# Shaping a minibinder against a DUF4878 protein

Our target was a DUF4878 domain-containing protein from Bacteroidota. The site on it spanned helices, strands and connecting loops, and mixed aromatic and aliphatic side chains with polar and acidic ones.

The target sequence: MKKTGFFALCILIMAASCSRQQNPTGIARDFLQAFFSSDYQQAREYAAPELFEILDQTQAILDSLEEVEYEEVKSYLSAINITVEDPEEVTKDTVRLRYRVEFSRLPEPGESTLSLRKIKGTWKVYALD

The starting binder, 63 residues in four helices: QMIAWLIRQITDDPEEQKELAKDVEELAEAVKKGSSLKRIVNIGKRIVKKYGPAAAAIVPQVV

Predicted complex (target, then binder):
Amino acid sequence: MKKTGFFALCILIMAASCSRQQNPTGIARDFLQAFFSSDYQQAREYAAPELFEILDQTQAILDSLEEVEYEEVKSYLSAINITVEDPEEVTKDTVRLRYRVEFSRLPEPGESTLSLRKIKGTWKVYALD
Amino acid sequence: QMIAWLIRQITDDPEEQKELAKDVEELAEAVKKGSSLKRIVNIGKRIVKKYGPAAAAIVPQVV
């Protein structure tokens, strides 16, 4: 394996990570993917503190289910598709964007809006419609 | 709105839609009033058990 190929791969991985953290659209997509697929611990990683109690309470509800019910929820929500539109700047550190969620098990997509604010150089989701 | 849309996706029966909406409102009120985690969990669990796994998508949006 040539050293040049290895370095290029590492650089691409790092650049993609930084771009996503500085790009509200990428953060929004990642949050929505986790949120609507019931991965609330992962969704929390993209959320501002305003949503922590919501995500933690929802995780507690999910954890209260019997194993069969829990697996049914995870299976039902596992195949989703998220589309986000270009962000609308509300202030320098706050954006809002429209999104569409498609659940493979449901006939129609849902549409709504998501709000993000920049915290210490990183975009975080702070509100859903 | 997303909640209203999800309710329609879960059931086509208008009476069941009304029941689901009422149960969702009960969860929302419990959260708004700062009810205990145990109460919120019991209400949310009942909704998922009663209406099926698709209802789990509604739960986090109520709060």

All the structures were computer models, and every effect on binding was predicted from their interfaces rather than measured. Each candidate carried one binder mutation and was compared with the reference, the best design up to that point, beginning with the starting binder.

## 1. L37F

We began in binder helix 3, where L37F replaced a leucine resting against target Q57. The predicted effect on binding was unfavorable, and leucine stayed. The phenylalanine lay against target A60 instead, so the larger ring seemed only to trade one neighbor for another.

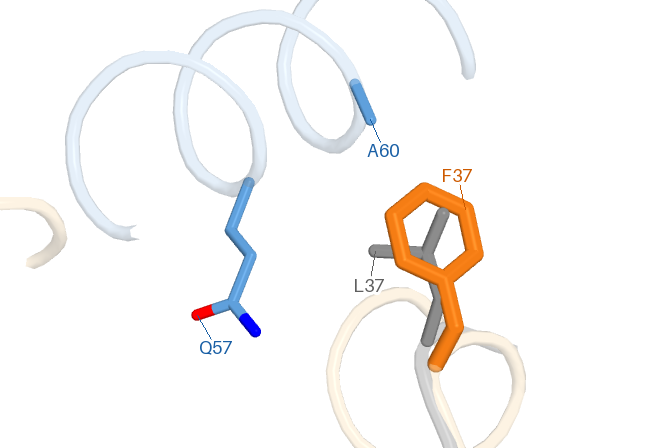
L37F, with the old side chain in gray, the new one in orange, and target Q57 and A60 in blue. Only one of the repeated predictions is pictured each time, with dashes for its possible hydrogen bonds; the description keeps to bonds found in a majority of the models.

## 2. Q1Y

Q1Y changed the binder's first residue, which had no consistent partner on the target. With it, predicted affinity fell, and the reference stood. The tyrosine found no lasting partner either. Elsewhere, binder V59 gained contact with target I61, but the contacts did not explain the decline.

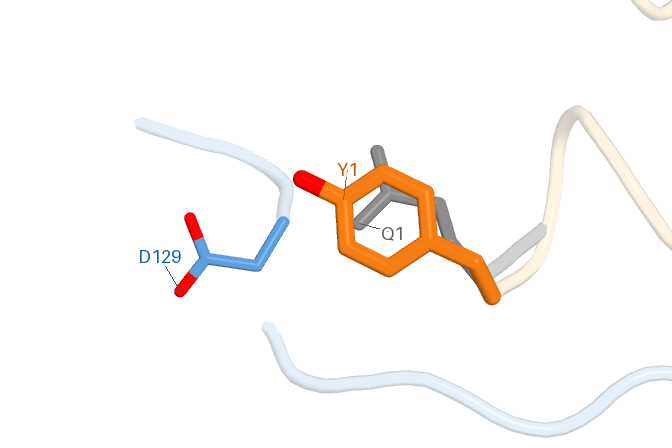
Q1Y, shown with target D129.

## 3. K45M

Back in helix 3, K45M put methionine in place of a lysine that leaned on target S64. Modelled binding was weaker than for the reference, so lysine remained. Methionine still met S64, while binder K49 and V59 picked up target L65 and I61, respectively. Perhaps the lost positive charge mattered more, given the acidic residues along this stretch of the target.

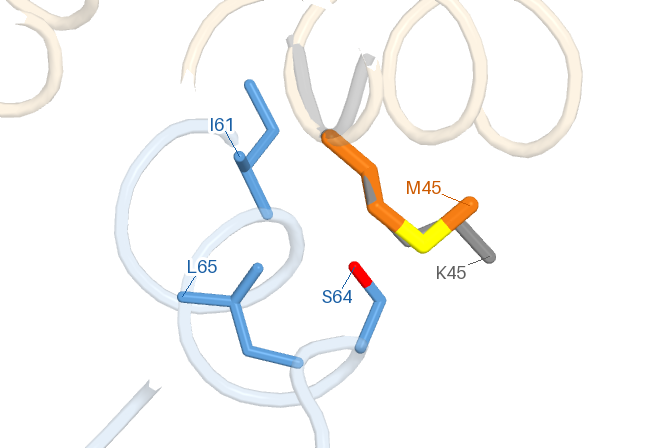
K45M beside target I61, S64 and L65.

## 4. V41P

V41P replaced a helix 3 valine seated against target A60 and I61. Relative to the reference, it sharply lowered predicted affinity and was dropped. The binder could no longer be placed reliably on the target. Proline lacks the backbone amide hydrogen that a helix uses for hydrogen bonding, so it probably disrupted helix 3.

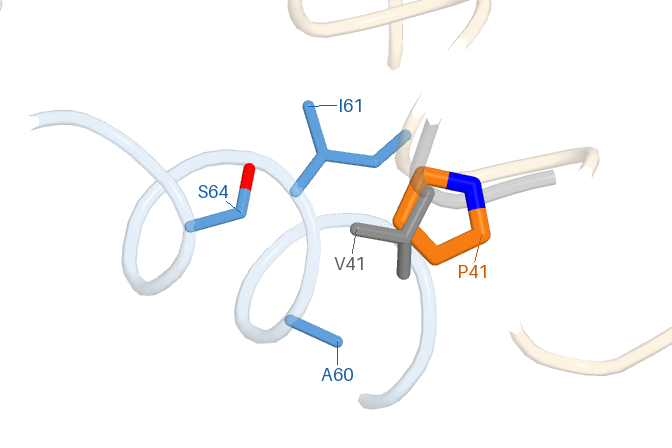
V41P with target A60, I61 and S64.

## 5. A54R

In helix 4, A54R exchanged an alanine touching target Y76 for arginine. The computed effect on binding was unfavorable, leaving the reference unchanged. Arginine reached target L106 as well as Y76; binder V59 gained target I61, and binder A57 lost target F103. Placing a charge among these largely nonpolar side chains may have cost more than the added reach returned.

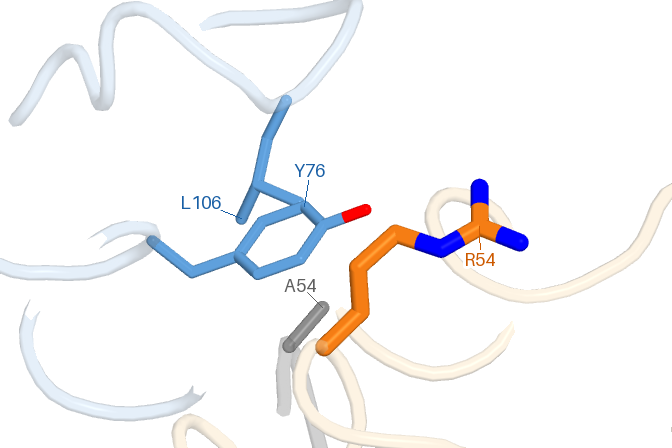
A54R next to target Y76 and L106.

## 6. V41Y

V41Y brought us back to the valine against target A60 and I61. Predicted affinity fell, and valine was retained. Tyrosine kept the same partners, while binder M2 gained target F36 elsewhere. The ring thus added bulk without finding a new neighbor, which suggested that a compact side chain fitted this surface better.

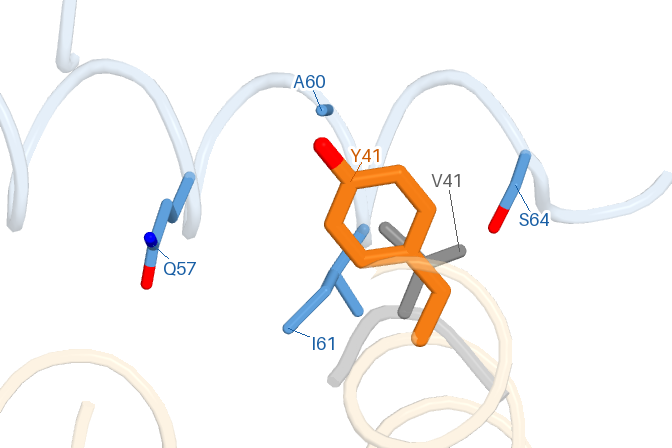
V41Y with target Q57, A60, I61 and S64.

## 7. P53L

P53L altered a helix 4 proline nestled against target E72, V73 and Y76. With leucine in place, binding was predicted to be far weaker than for the reference, and proline stayed. The modelled arrangement was too uncertain for us to read new contacts. Proline may have both defined the beginning of the helix and fitted a space too tight for leucine.

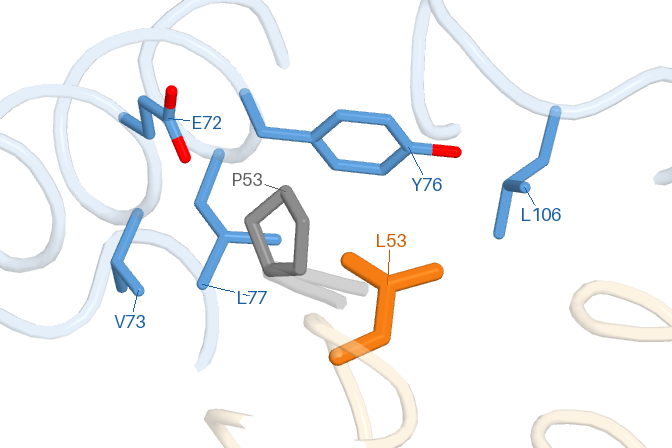
P53L, with the variant laid onto the earlier design's pose, beside target E72, V73, Y76, L77 and L106.

## 8. S35A

S35A removed the hydroxyl from a binder loop serine that made no regular contact with the target. It kept predicted affinity near baseline and was not carried forward. Alanine likewise found no partner, so this hydroxyl probably contributed little to the interface.

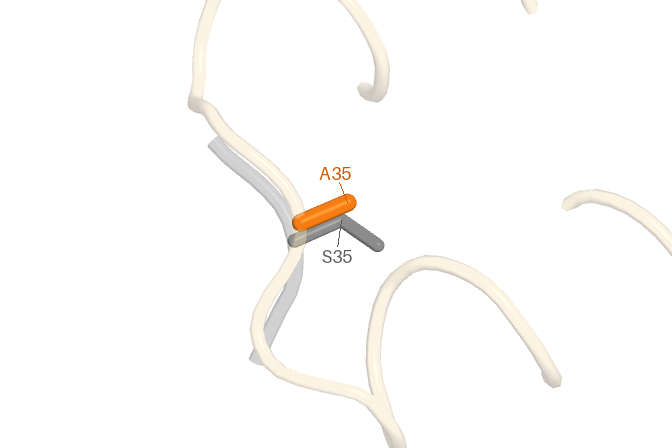
S35A, with no target residue near enough to be drawn.

## 9. G44W

G44W put tryptophan in place of a helix 3 glycine that only grazed target I61. The predicted effect was strongly unfavorable, and glycine was kept. Tryptophan contacted target I61, L62, L65 and V73, but binder Q9, L37 and V41 lost target L106, Q57 and A60, respectively. The ring probably acted as a wedge, making contacts of its own while prying other parts of the interface apart.

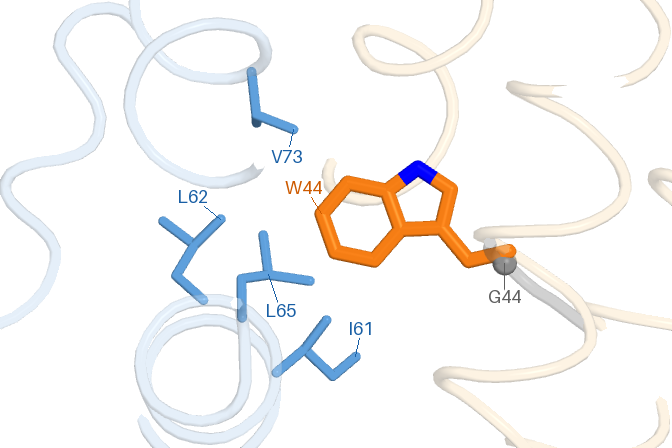
G44W, with the old binder laid onto the new pose, among target I61, L62, L65 and V73.

## 10. V59L

V59L lengthened a helix 4 valine that just brushed target T58 and I61. Predicted affinity rose, and this candidate became the reference. Leucine settled against I61, plausibly closing a gap that valine had been too short to fill.

The change also spread. Binder W5 gained a hydrogen bond to the backbone of target E108, binder A57 traded target F103 for L77, binder V63 reached target Q57, and binder Q61 lost target F35.

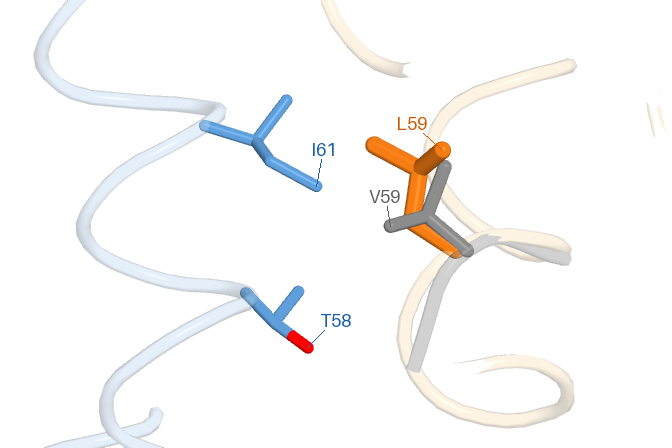
V59L beside target T58 and I61.

## 11. A54L

On that background, A54L replaced the helix 4 alanine touching target Y76. Modelled binding was stronger than for the reference, and the mutation was carried forward. Leucine lay against target Y76, F103 and L106. Unlike arginine, it offered reach without charge, which likely suited this hydrophobic patch.

In helix 1, binder M2, W5 and L6 gained target V101, L106 and F103, respectively. Meanwhile, W5 lost its hydrogen bond to the target E108 backbone, and binder A57 lost target L77.

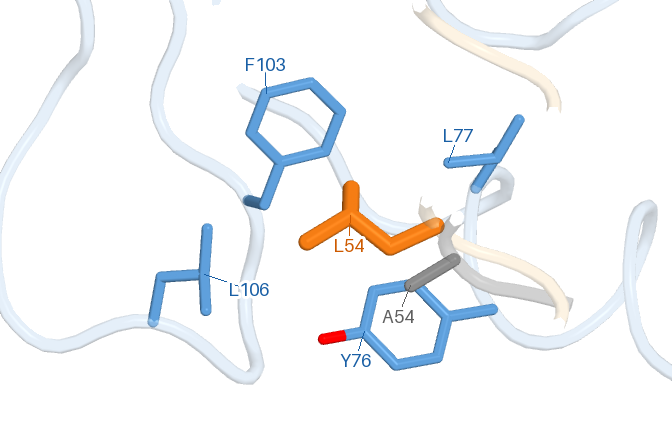
A54L with target Y76, L77, F103 and L106.

## 12. P60Y

P60Y changed the helix 4 proline that sat against target F35, Y40 and T58. It lowered predicted affinity far below the reference and was set aside. Tyrosine kept those partners, added target F36 and L77, and hydrogen-bonded to target Y40 and the F35 backbone. Despite further gains by binder W5 and V63, binder M2 lost target F36, Y99 and V101. The ring apparently crowded that methionine out of its hydrophobic seat.

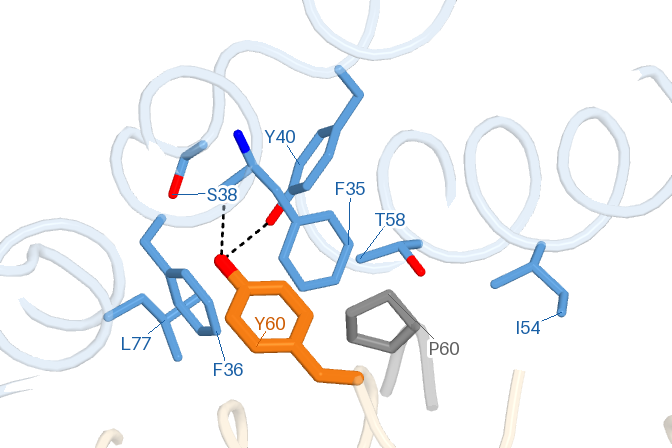
P60Y among target F35, F36, Y40, T58 and L77.

## 13. A56I

A56I enlarged a helix 4 alanine whose partner was target V73. With it, computed affinity rose, giving us a new reference. Isoleucine kept V73 and extended to target Y40 and T58, although binder L54 lost target L106. The branched, nonpolar side chain probably filled space that alanine had left empty against the target's helices.

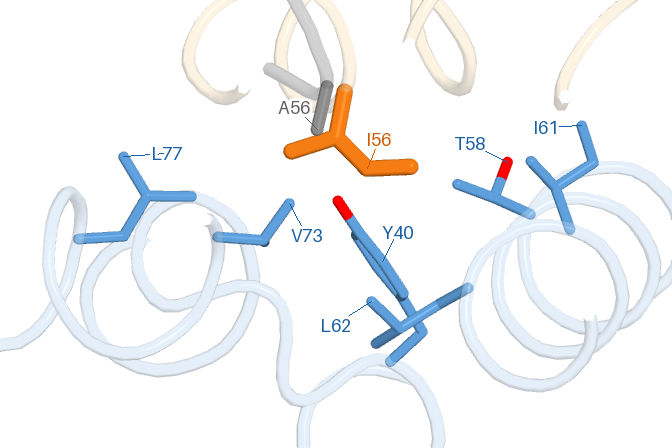
A56I with target Y40, T58, I61, L62, V73 and L77.

## 14. I56Y

I56Y then replaced that isoleucine, with its contacts to target Y40, T58 and V73. Predicted binding was much weaker than for the reference, so isoleucine stayed. Tyrosine added target I61, L62 and L77, with hydrogen bonds to target Y40 and the T58 backbone.

Around it, binder V31 and I40 lost target I54 and Q57, respectively, binder L54 shifted from target F103 to L106, and binder A57 gained F103. The space seemingly had room for isoleucine but could take tyrosine only by unsettling its surroundings.

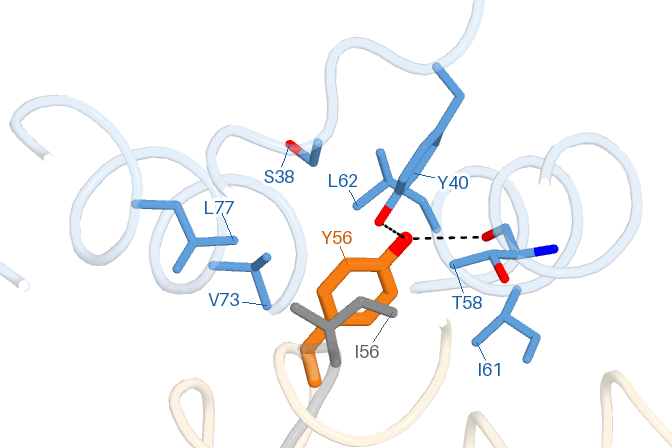
I56Y among target Y40, T58, I61, L62, V73 and L77.

## 15. K49R

K49R swapped one positive side chain for another in helix 3, where lysine touched target E69. The predicted effect on binding was essentially null, and the reference held. Arginine formed a salt bridge with E69, and binder L54 regained target L106. Lysine had made that bridge in the starting design, so either residue could probably supply the charge.

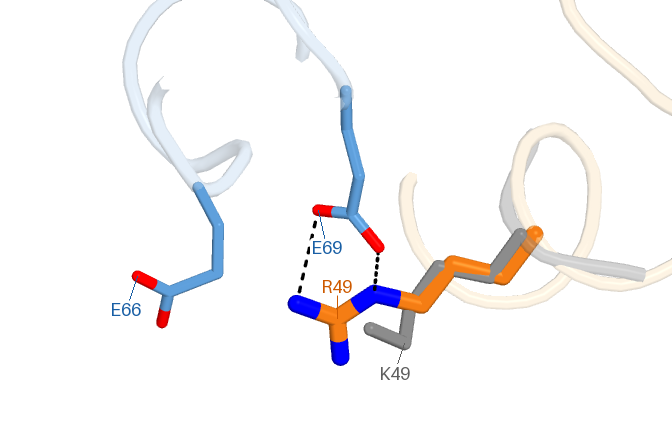
K49R near target E66 and E69.

## 16. L59Y

L59Y put tyrosine in place of the helix 4 leucine lying against target I61. Predicted affinity fell steeply, and leucine was kept. Tyrosine contacted target I54, Q57, T58 and I61 and hydrogen-bonded to Q57. Binder I56 gained target I61, but binder M2, L6 and P60 lost target V101, F103 and Y40, respectively. Accommodating the ring's polar tip may have shifted the binder away from those partners.

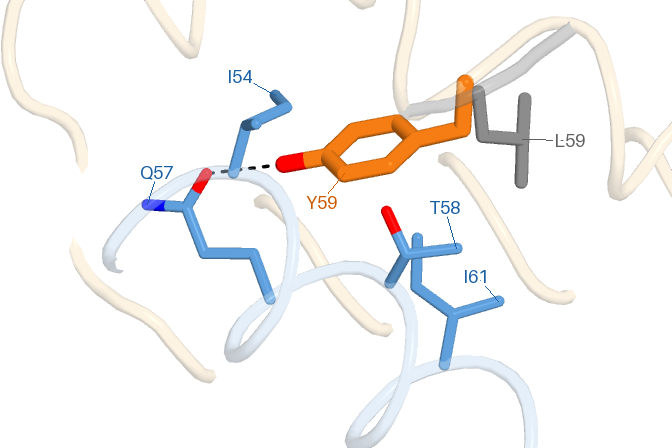
L59Y with target I54, Q57, T58 and I61.

## 17. M2E

In helix 1, M2E replaced a methionine tucked among target F36, Y99, V101, G110, E111 and S112. Against the reference, it greatly lowered predicted affinity and was discarded. Glutamate only skimmed target S112 and D129. Binder W5 lost target L106, and binder L6 and L54 lost target F103.

A new hydrogen bond from binder Q9 to target E108, and contact between binder L54 and target L106, did not compensate. A negative charge was probably hard to bury in this largely nonpolar recess with acidic neighbors.

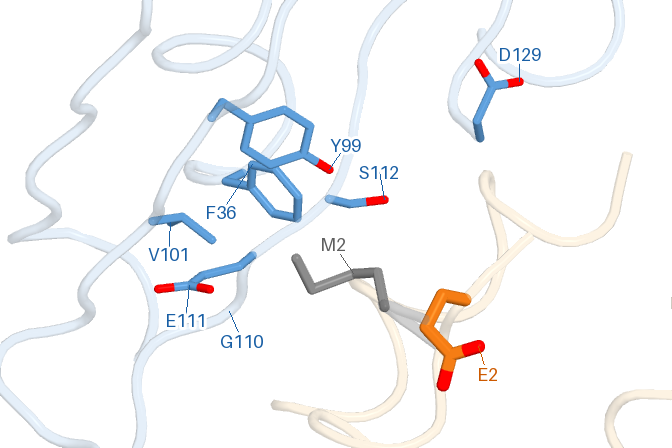
M2E with target F36, Y99, V101, G110, E111, S112 and D129.

## 18. L59F

L59F again replaced the binder leucine against target I61. Modelled binding was about the same as for the reference, so leucine remained. Phenylalanine kept the I61 contact, while binder I56 and P60 both lost target Y40. Since this ring was tolerated, tyrosine's hydroxyl was the likelier source of its trouble at this position.

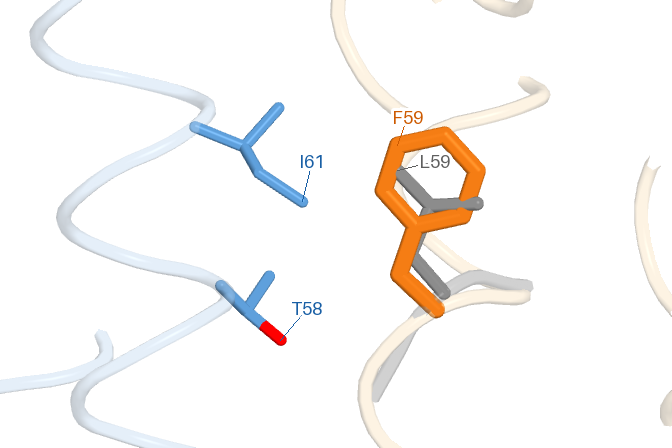
L59F beside target T58 and I61.

## What the predictions favored

The best design overall was candidate 13, which combined V59L, A54L and A56I. Its predicted binding was far better than that of the starting binder, and its interface was modelled with confidence.

Its sequence: QMIAWLIRQITDDPEEQKELAKDVEELAEAVKKGSSLKRIVNIGKRIVKKYGPLAIAILPQVV

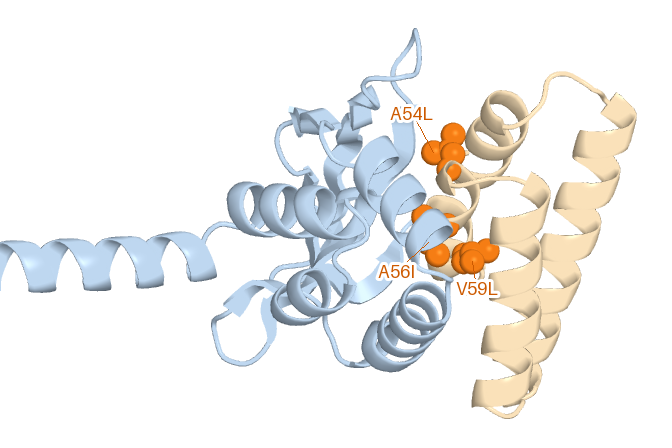
The whole final complex, with the target in pale blue, the binder in pale orange, and side chains that differed from the start as orange spheres.

So what did this target want? The predictions favored medium-sized, nonpolar side chains along binder helix 4: leucine at 54 against target Y76 and F103, isoleucine at 56 against target Y40, T58 and V73, and leucine at 59 against target I61, where phenylalanine served about equally well.

Around these, they favored keeping binder M2 in its recess against the target's strands, P53 and P60 in helix 4, and L37, V41 and the tiny G44 in helix 3. Binder position 45 preferred lysine to methionine, and 49 accepted lysine or arginine opposite target E69. Binder W5 also lay across target F103, L106, P109 and G110, though it was never varied.

The predictions argued against charge at binder positions 2 and 54, proline at 41, leucine at 53, bulky rings at 37, 41, 44, 56 and 60, and tyrosine at 1 and 59. Several of the poorest candidates made new local contacts, even hydrogen bonds, while losing contacts elsewhere. The favored side chains were those that appeared to fill the available nonpolar space and leave the rest of the binder seated.